# Editing a minibinder against spermidine N(1)-acetyltransferase

Our target is a bacterial spermidine N(1)-acetyltransferase: MIVPLFSKGEAIPVIHGERIVLREFRKEDVAPIQAWVGNEEITRYLGFVMFPQSLEETTSFVERQLVRKGTPDEGIFVIALRNDPGLEYIGAVGFHGISWRDRHCELGIVIGREDLLGKGLGAEAIRLALGFAFDFLNMHKVNLTVFEYNERGRRCYAKCGFKEEGRIREQRFYDGRYWDVIIMGITREESAAVAR

Our starting design is an 83-residue minibinder: GGSFRTLAEFLAYLREELRRLFDEAMRDPGALKSFIDLLKDSEAFISKERLEAMSEEDRASYEFYRRVAYNILANFYEENFGR

The two are predicted to dock like this:
């Protein structure tokens, strides 16, 4: 039987961007995650089951990232500011639903600091993650879903090269009404064209 | 061990191997297993001396990509060829 190798749980960058780095999780990330899971200004843009709900769930989630059971379905990075000496957690970006046979996966991202929203950090994190998916994981296509009312998210994904592929009509109830869930995607070739 | 001189050489090699292995692994599980075993050895691709000469960030990148590739392929192997 082949067993997984463990992350050391250290805040050392593994993918470098202009303003941010991507790193692996550490135990100290539980606290900043807990800080945003209770903030509706952040969570209203996320599917309800897309993030831990409690301290126990958050602790377990972080512990799973440290142990790395070799599950091919998930690859999640912590987003940190490049010039922050402590590389404190400001968000996460990663993939789920990976199909190795058909070479596609779904992207998820959160910026967990309200004061850092709308500054282009999410777009930078997405571009780094797409580079990882297409170049290292050899994916052909990356998908995501976004709520119709998430205007900032929709513009961010479009700017990164994602194209709308469909809608699940009225699947999200929020603020007294029903909203579409928008399906977006980007292929390897499309991502390479945007990066030029 | 230690056939690569730089992190960049190793990463290029690793990306190409991952690209090929999901297409070819079902035909030769022994070759896949042998590659998984090489990935487990931290010095199989870059010698200890060269790793010690690298920056902390380059060593971290080497260990990250080696570990991630190992974990992905090991899980694939166990799901498809393990008991």
């Amino acid at each position: 039987m082949i067993v997984p190798l463990f992350s050391k749980g250290e805040a050392i960058p593994v993918i470098h961007g202009e303003r941010i780095v991507l790193r692996e999780f550490r135990k100290e990330d539980v606290a900043p995650i807990q800080a945003w899971v209770g903030n509706e200004e952040i969570t209203r843009y996320l599917g309800f089951v897309m993030f831990p709900q409690s301290l126990e769930e958050t602790t377990s989630f972080v512990e799973r990232q440290l142990v790395r059971k070799g599950t091919p379905d998930e690859g999640i990075f912590v987003i940190a500011l490049r010039n922050d000496p402590g590389l404190e957690y400001i968000g996460a970006v990663g993939f789920h639903g990976i199909s190795w046979r058909d070479r596609h996966c779904e992207l998820g991202i959160v910026i967990g600091r309200e004061d850092l929203l709308g500054k282009g950090l999410g777009a930078e994190a997405i571009r780094l993650a797409l580079g990882f998916a297409f170049d290292f994981l050899n994916m052909h296509k990356v998908n995501l879903t976004v709520f119709e009312y998430n205007e900032r998210g929709r513009r961010c994904y479009a700017k990164c090269g994602f194209k709308e592929e469909g809608r699940i009509r009225e699947q999200r109830f929020y603020d007294g009404r029903y909203w579409d869930v928008i399906i977006m995607g980007i292929t390897r070739e499309e991502s390479a064209a945007v990066a030029r | 061990g230690g056939s690569f001189r730089t992190l960049a050489e190793f990463l290029a090699y690793l990306r190409e191997e991952l690209r090929r292995l999901f297409d070819e692994a079902m035909r030769d599980p022994g070759a896949l297993k042998s590659f998984i075993d090489l990935l487990k050895d931290s010095e199989a691709f870059i010698s200890k001396e060269r790793l010690e000469a690298m920056s902390e960030e380059d060593r971290a990148s080497y260990e990250f990509y080696r570990r991630v590739a190992y974990n992905i392929l090991a899980n694939f192997y166990e799901e498809n060829f393990g008991r």

Let's begin with the site. The target offers nonpolar surfaces at Phe132 and Phe136 on a helix, Val14 and Phe77 on strands, and Trp100 in a loop, alongside the acidic Glu24 and Asp135. The starting binder meets them with helices 1 and 4, and also lies against the target's N-terminal stretch.

All structures here are computed, so every effect on binding is a prediction, not a measurement. We compare each variant with the parent sequence, meaning the best design so far.

## R67T and N75V

Predicted affinity for the target after R67T and N75V is reduced. On helix 4, binder Arg67 forms a salt bridge with target Glu24 and rests against Leu5, Phe6 and Ser7. The short, neutral threonine keeps only Leu5, while binder Val75 still meets target Pro72. The pose shifts, and hydrogen bonds to the target's N-terminal backbone disappear. Losing the charge pair plausibly contributes.

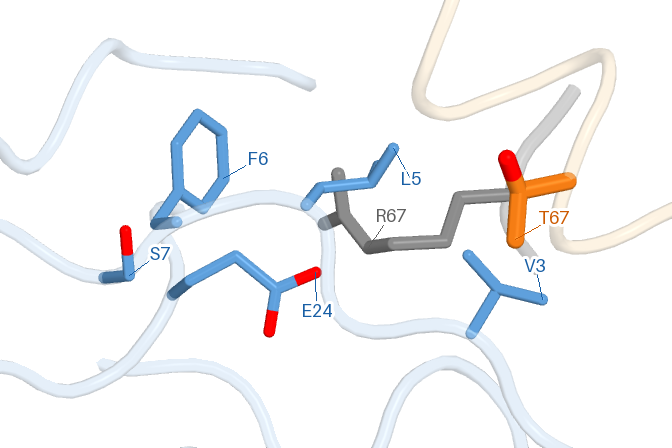
R67T is shown near target Leu5, Phe6 and Glu24, with the old side chain gray, the new one orange and target residues blue. Dashes in these pictures mark polar contacts in a single prediction; the text counts only contacts that most of the models share.

## E57A and R67M

If E57A and R67M are made, binding is likely to be poorer. Binder Glu57 only grazes target Pro13 and His16, and alanine makes no lasting contact. Methionine at 67 is long but uncharged, and finds no steady partner as the pose shifts. Length alone, it seems, cannot replace arginine opposite target Glu24.

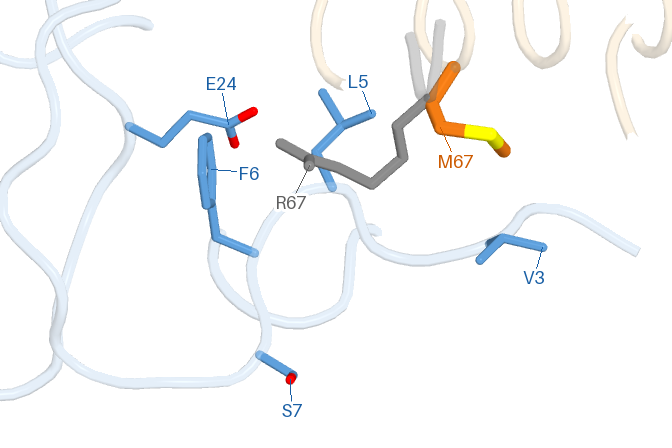
R67M is shown with target Leu5, Phe6, Ser7 and Glu24.

## R15K and F64Y

Put simply, R15K and F64Y are predicted to make this binder stick less tightly. On helix 1, Lys15 keeps arginine's contacts with target Asp135 and Phe136. On helix 4, Tyr64 retains target Val14, Glu24 and Phe77 but loses Phe132. Its hydroxyl may suit this largely nonpolar pocket poorly, though either edit could be responsible.

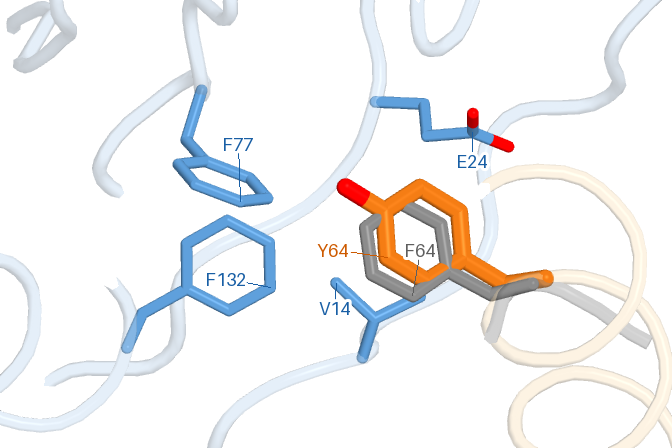
F64Y is shown among target Val14, Glu24, Phe77 and Phe132.

## R15K, E56P and N71E

In the R15K, E56P and N71E variant, modelled binding is weaker than in the parent sequence. Binder Lys15 now only brushes target Asp135 and Phe136, and binder Pro56 hardly reaches target Ile12. At position 71, glutamate gives up asparagine's hydrogen bond to the target's Leu5 backbone and moves from Pro4 to Pro72. With contacts loosening at every edited site, we cannot single out a cause.

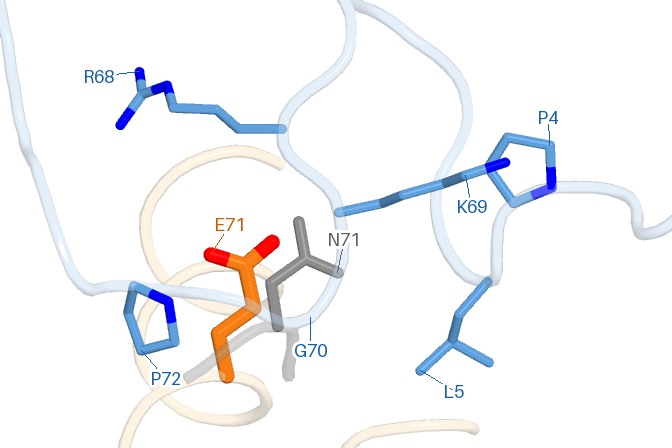
N71E is shown with target Pro4, Leu5, Arg68 and Pro72.

## R27A, N71E and I72A

With R27A, N71E and I72A, the modelled binder appears to bind more tightly. The pose shifts, and this time binder Glu71 forms a salt bridge with target Arg68. Binder Ala72 meets target Leu137 as well as Trp100, and binder Arg15 gains a salt bridge to target Asp135. Position 27 has no steady contact before or after.

Perhaps the smaller side chain at 72 lets helix 4 settle where these charges can pair, but no edit is tested alone. All three enter the parent sequence.

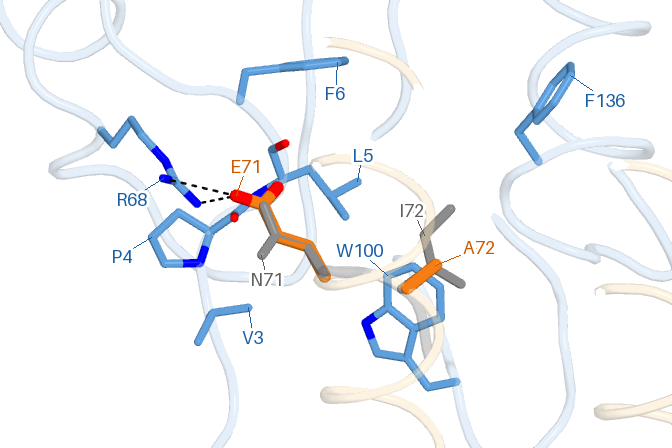
N71E and I72A are shown near target Leu5, Arg68 and Trp100, with the old binder laid onto the new pose.

## L11V, L14I and F76I

Computed affinity after L11V, L14I and F76I is sharply reduced. Binder Val11 loses leucine's faint touch on target Phe136, while binder Ile14 and Ile76 still reach target Phe136 and Trp100, respectively. Nearby, binder Glu79 loses its packing and backbone hydrogen bond with target Trp100. Each new side chain branches close to the backbone, which helices tend to disfavor, so both helix stability and fit may suffer.

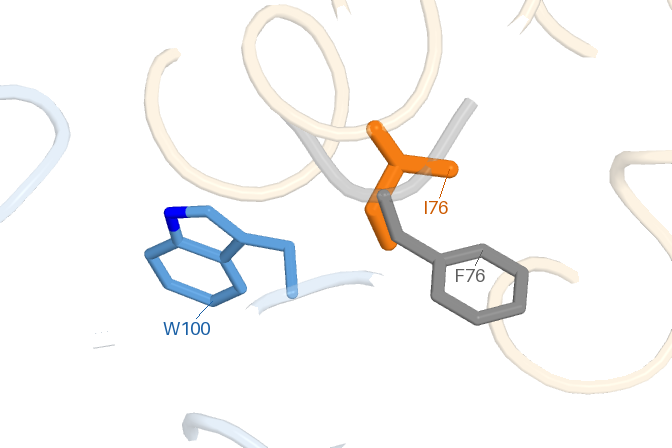
F76I is shown beside target Trp100.

## Y65K, E71N and E78R

If Y65K, E71N and E78R are made, binding is likely to be far poorer. In the parent sequence, Tyr65 lies against target Phe132 and Phe136, binder Glu71 pairs with target Arg68, and binder Glu78 has no steady partner. The variant cannot be placed reliably, so we can only infer that trading a ring for a charge and removing a salt bridge are costly.

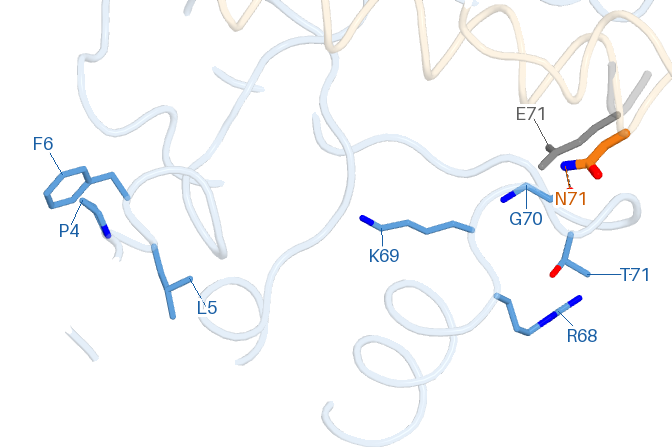
E71N is shown with target Arg68, Lys69, Gly70 and Thr71.

## L18K, R67L and A72L

Put simply, we expect L18K, R67L and A72L to make the binder stick much less tightly. Again no dependable pose emerges, leaving the old contacts as our guide. The edits put a charge where binder Leu18 meets target Phe136, remove the salt bridge to target Glu24, and add bulk facing target Trp100 and Leu137. Any of these could disrupt the interface.

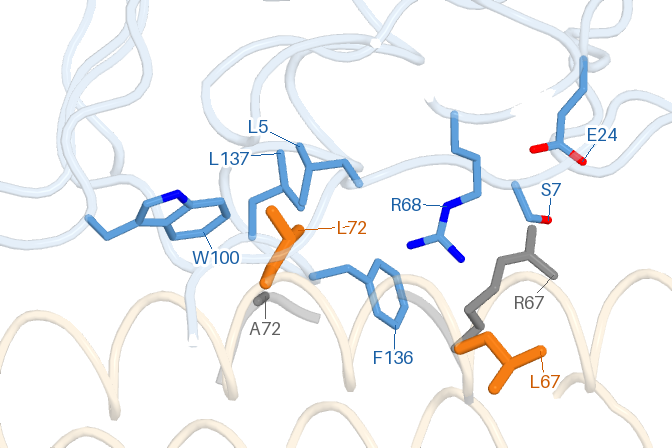
A72L and R67L are shown near target Glu24, Trp100 and Leu137, with the variant laid onto the earlier design's pose.

## F64M and N80Y

In the F64M and N80Y variant, the predicted hold on the target is weaker than in the parent sequence. Binder Met64 keeps target Val14 and Phe132 and adds Ile15, but lets go of Glu24 and Phe77. Binder Tyr80 picks up target Arg101. A flexible chain at 64 probably fills the pocket less well than a flat ring.

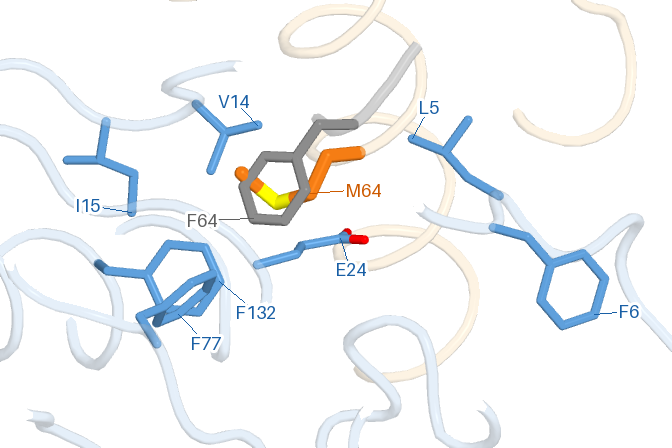
F64M is shown among target Val14, Ile15, Glu24, Phe77 and Phe132.

## F22Q and A69M

With F22Q and A69M, the modelled binder appears to bind less tightly. Binder Phe22, on helix 1, rests on target Asn138, which glutamine merely skims. Binder Met69 makes a new contact with target Phe136, but the pose shifts and binder Leu14 loses that same ring. The added bulk may be displacing existing packing.

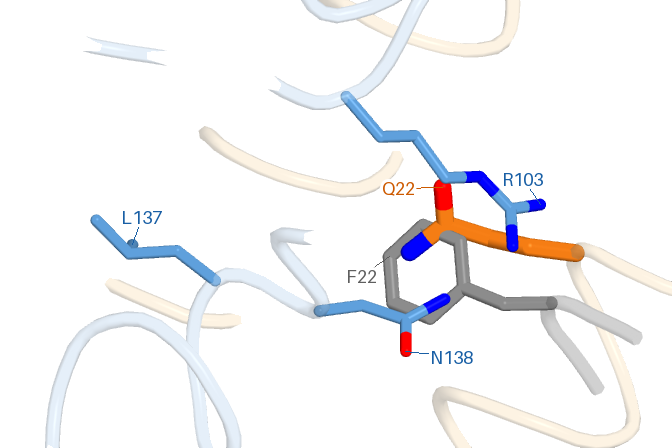
F22Q is shown with target Arg103, Leu137 and Asn138.

## Y65F, V68M and N75T

Predicted affinity after Y65F, V68M and N75T is greatly reduced. Binder Phe65 retains target Phe132 and Phe136, and binder Thr75 retains target Pro72 and Trp100. Position 68 switches from target Phe132 to Phe136, and binder Ala72 loses target Leu137. Other contacts form, so the size of the drop is hard to explain. The missing hydroxyl or the longer methionine may matter.

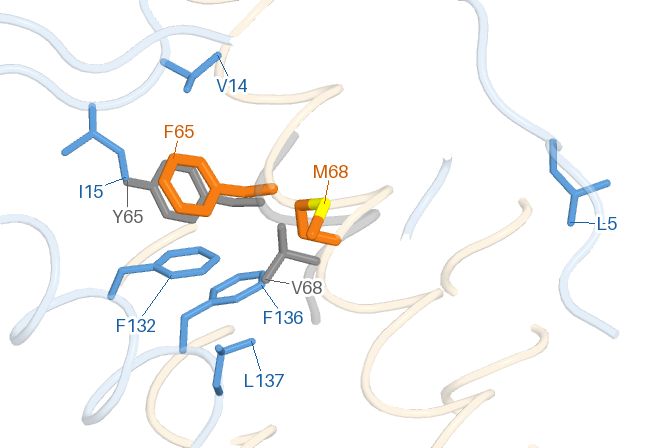
Y65F and V68M are shown with target Val14, Ile15, Phe132 and Phe136.

## E71D and A72I

If E71D and A72I are made, binding is expected to be much poorer. Both positions keep their target partners, Arg68 for 71, and Trp100 and Leu137 for 72. The losses lie elsewhere: binder Arg15 loses its salt bridge to target Asp135, and binder Glu79 releases target Trp100. A shorter acid and a bulkier neighbor may subtly alter how the helices sit.

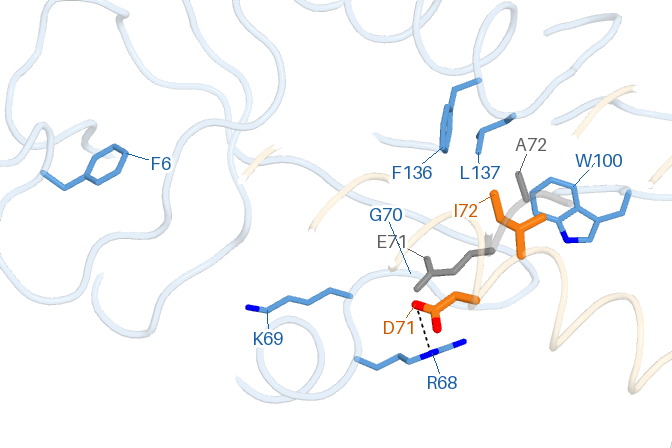
A72I and E71D are shown with target Arg68, Trp100 and Leu137.

## E57S and F76Y

Put simply, E57S and F76Y loosen the binder's predicted grip. In the current parent sequence, Glu57 lies along target Ile12 and Pro13 and hydrogen-bonds to His16. Serine seems too short to do more than graze them. Binder Tyr76 stays on target Trp100, although its hydroxyl could carry a cost too.

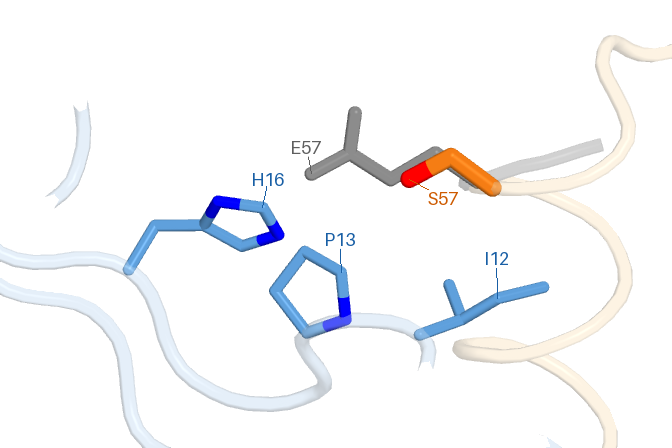
E57S is shown with target Ile12, Pro13 and His16.

## F22L and Y65K

In the F22L and Y65K variant, computed binding is far weaker than in the parent sequence. Binder Leu22 preserves the contact with target Asn138, while binder Lys65 keeps target Phe136 but loses Phe132. Both variants carrying Y65K fall steeply, suggesting that this aromatic patch accommodates lysine poorly, though neither isolates the edit.

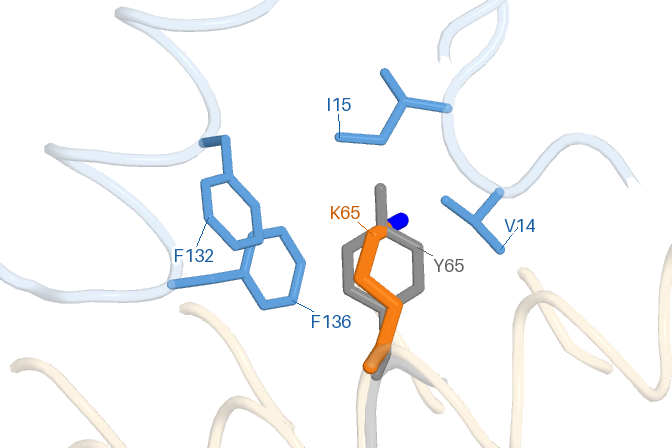
Y65K is shown with target Val14, Ile15, Phe132 and Phe136.

## E56P and S61N

With E56P and S61N, the modelled binder appears to hold the target more tightly. On helix 4, Ser61 scarcely reaches target Pro13 and Val14. The longer asparagine hydrogen-bonds to the backbone of Pro13 and rests against Val14. Binder Pro56, meanwhile, gives up contact with target Ile12. The new hydrogen bond is an appealing explanation, but proline may contribute as well. Both edits are carried forward.

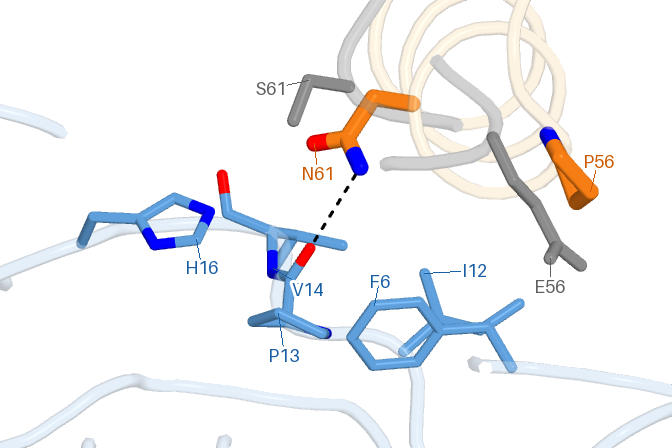
S61N and E56P are shown with target Ile12, Pro13 and Val14.

## R15K and L18N

Expected affinity after R15K and L18N is severely reduced. In the parent sequence, Arg15 pairs with target Asp135 and joins binder Leu18 against target Phe136. The variant has no trustworthy pose. As with lysine earlier, a polar residue at 18 probably deprives that ring of its nonpolar cover, and R15K may add to the loss.

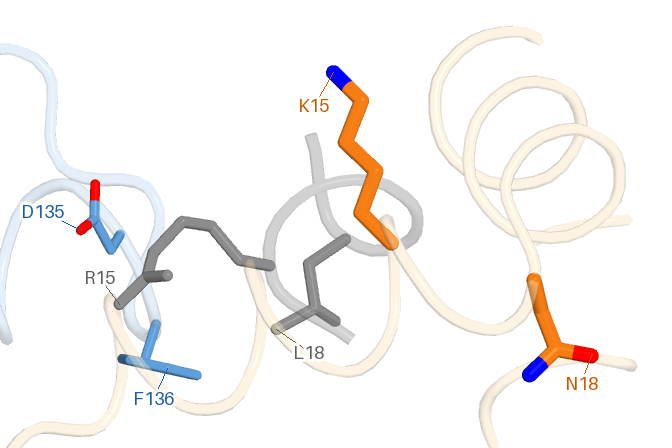
R15K and L18N are shown near target Asp135 and Phe136, with the variant laid onto the earlier design's pose.

## The design with R27A, E56P, S61N, N71E and I72A

The best design carries these five edits and is predicted to bind far better than the start: GGSFRTLAEFLAYLREELRRLFDEAMADPGALKSFIDLLKDSEAFISKERLEAMSPEDRANYEFYRRVAYEALANFYEENFGR

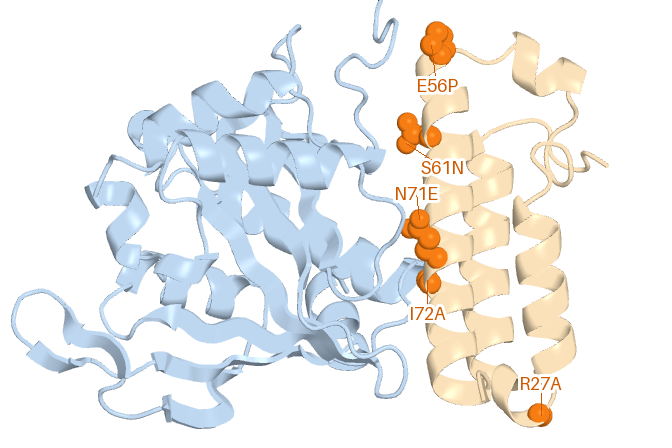
The whole final complex is shown with the target pale blue, the binder pale orange and side chains that differ from the start as orange spheres.

So what does this target want? Our edits come in groups, so lessons about single positions are inferences. The predictions favor a nonpolar center, with binder Leu14 and Leu18 on target Phe136, binder Val68 on target Phe132, and binder Phe64 among target Val14, Phe77 and Phe132. Binder Tyr65 spans target Phe132 and Phe136 and, in the final model, hydrogen-bonds to the target's Val14 backbone. Against target Trp100, they favor a small residue at 72 and phenylalanine at 76, and against target Asn138, phenylalanine at 22.

Around that center, they favor polar side chains with enough reach. Binder Arg15 and Arg19 pair with target Asp135, and binder Arg67 with target Glu24. Binder Glu57 hydrogen-bonds to target His16, while binder Asn61 and Glu79 engage the target's backbone at Pro13 and at Trp100 and Arg101, respectively. Binder Glu71 ends up bonded to the backbone of target Gly70, so its earlier salt bridge may be dispensable.

The predictions argue against polar residues at 18, lysine at 65, extra bulk at 68, 69 or 72, replacing Phe64, and giving up arginine at 15 or 67.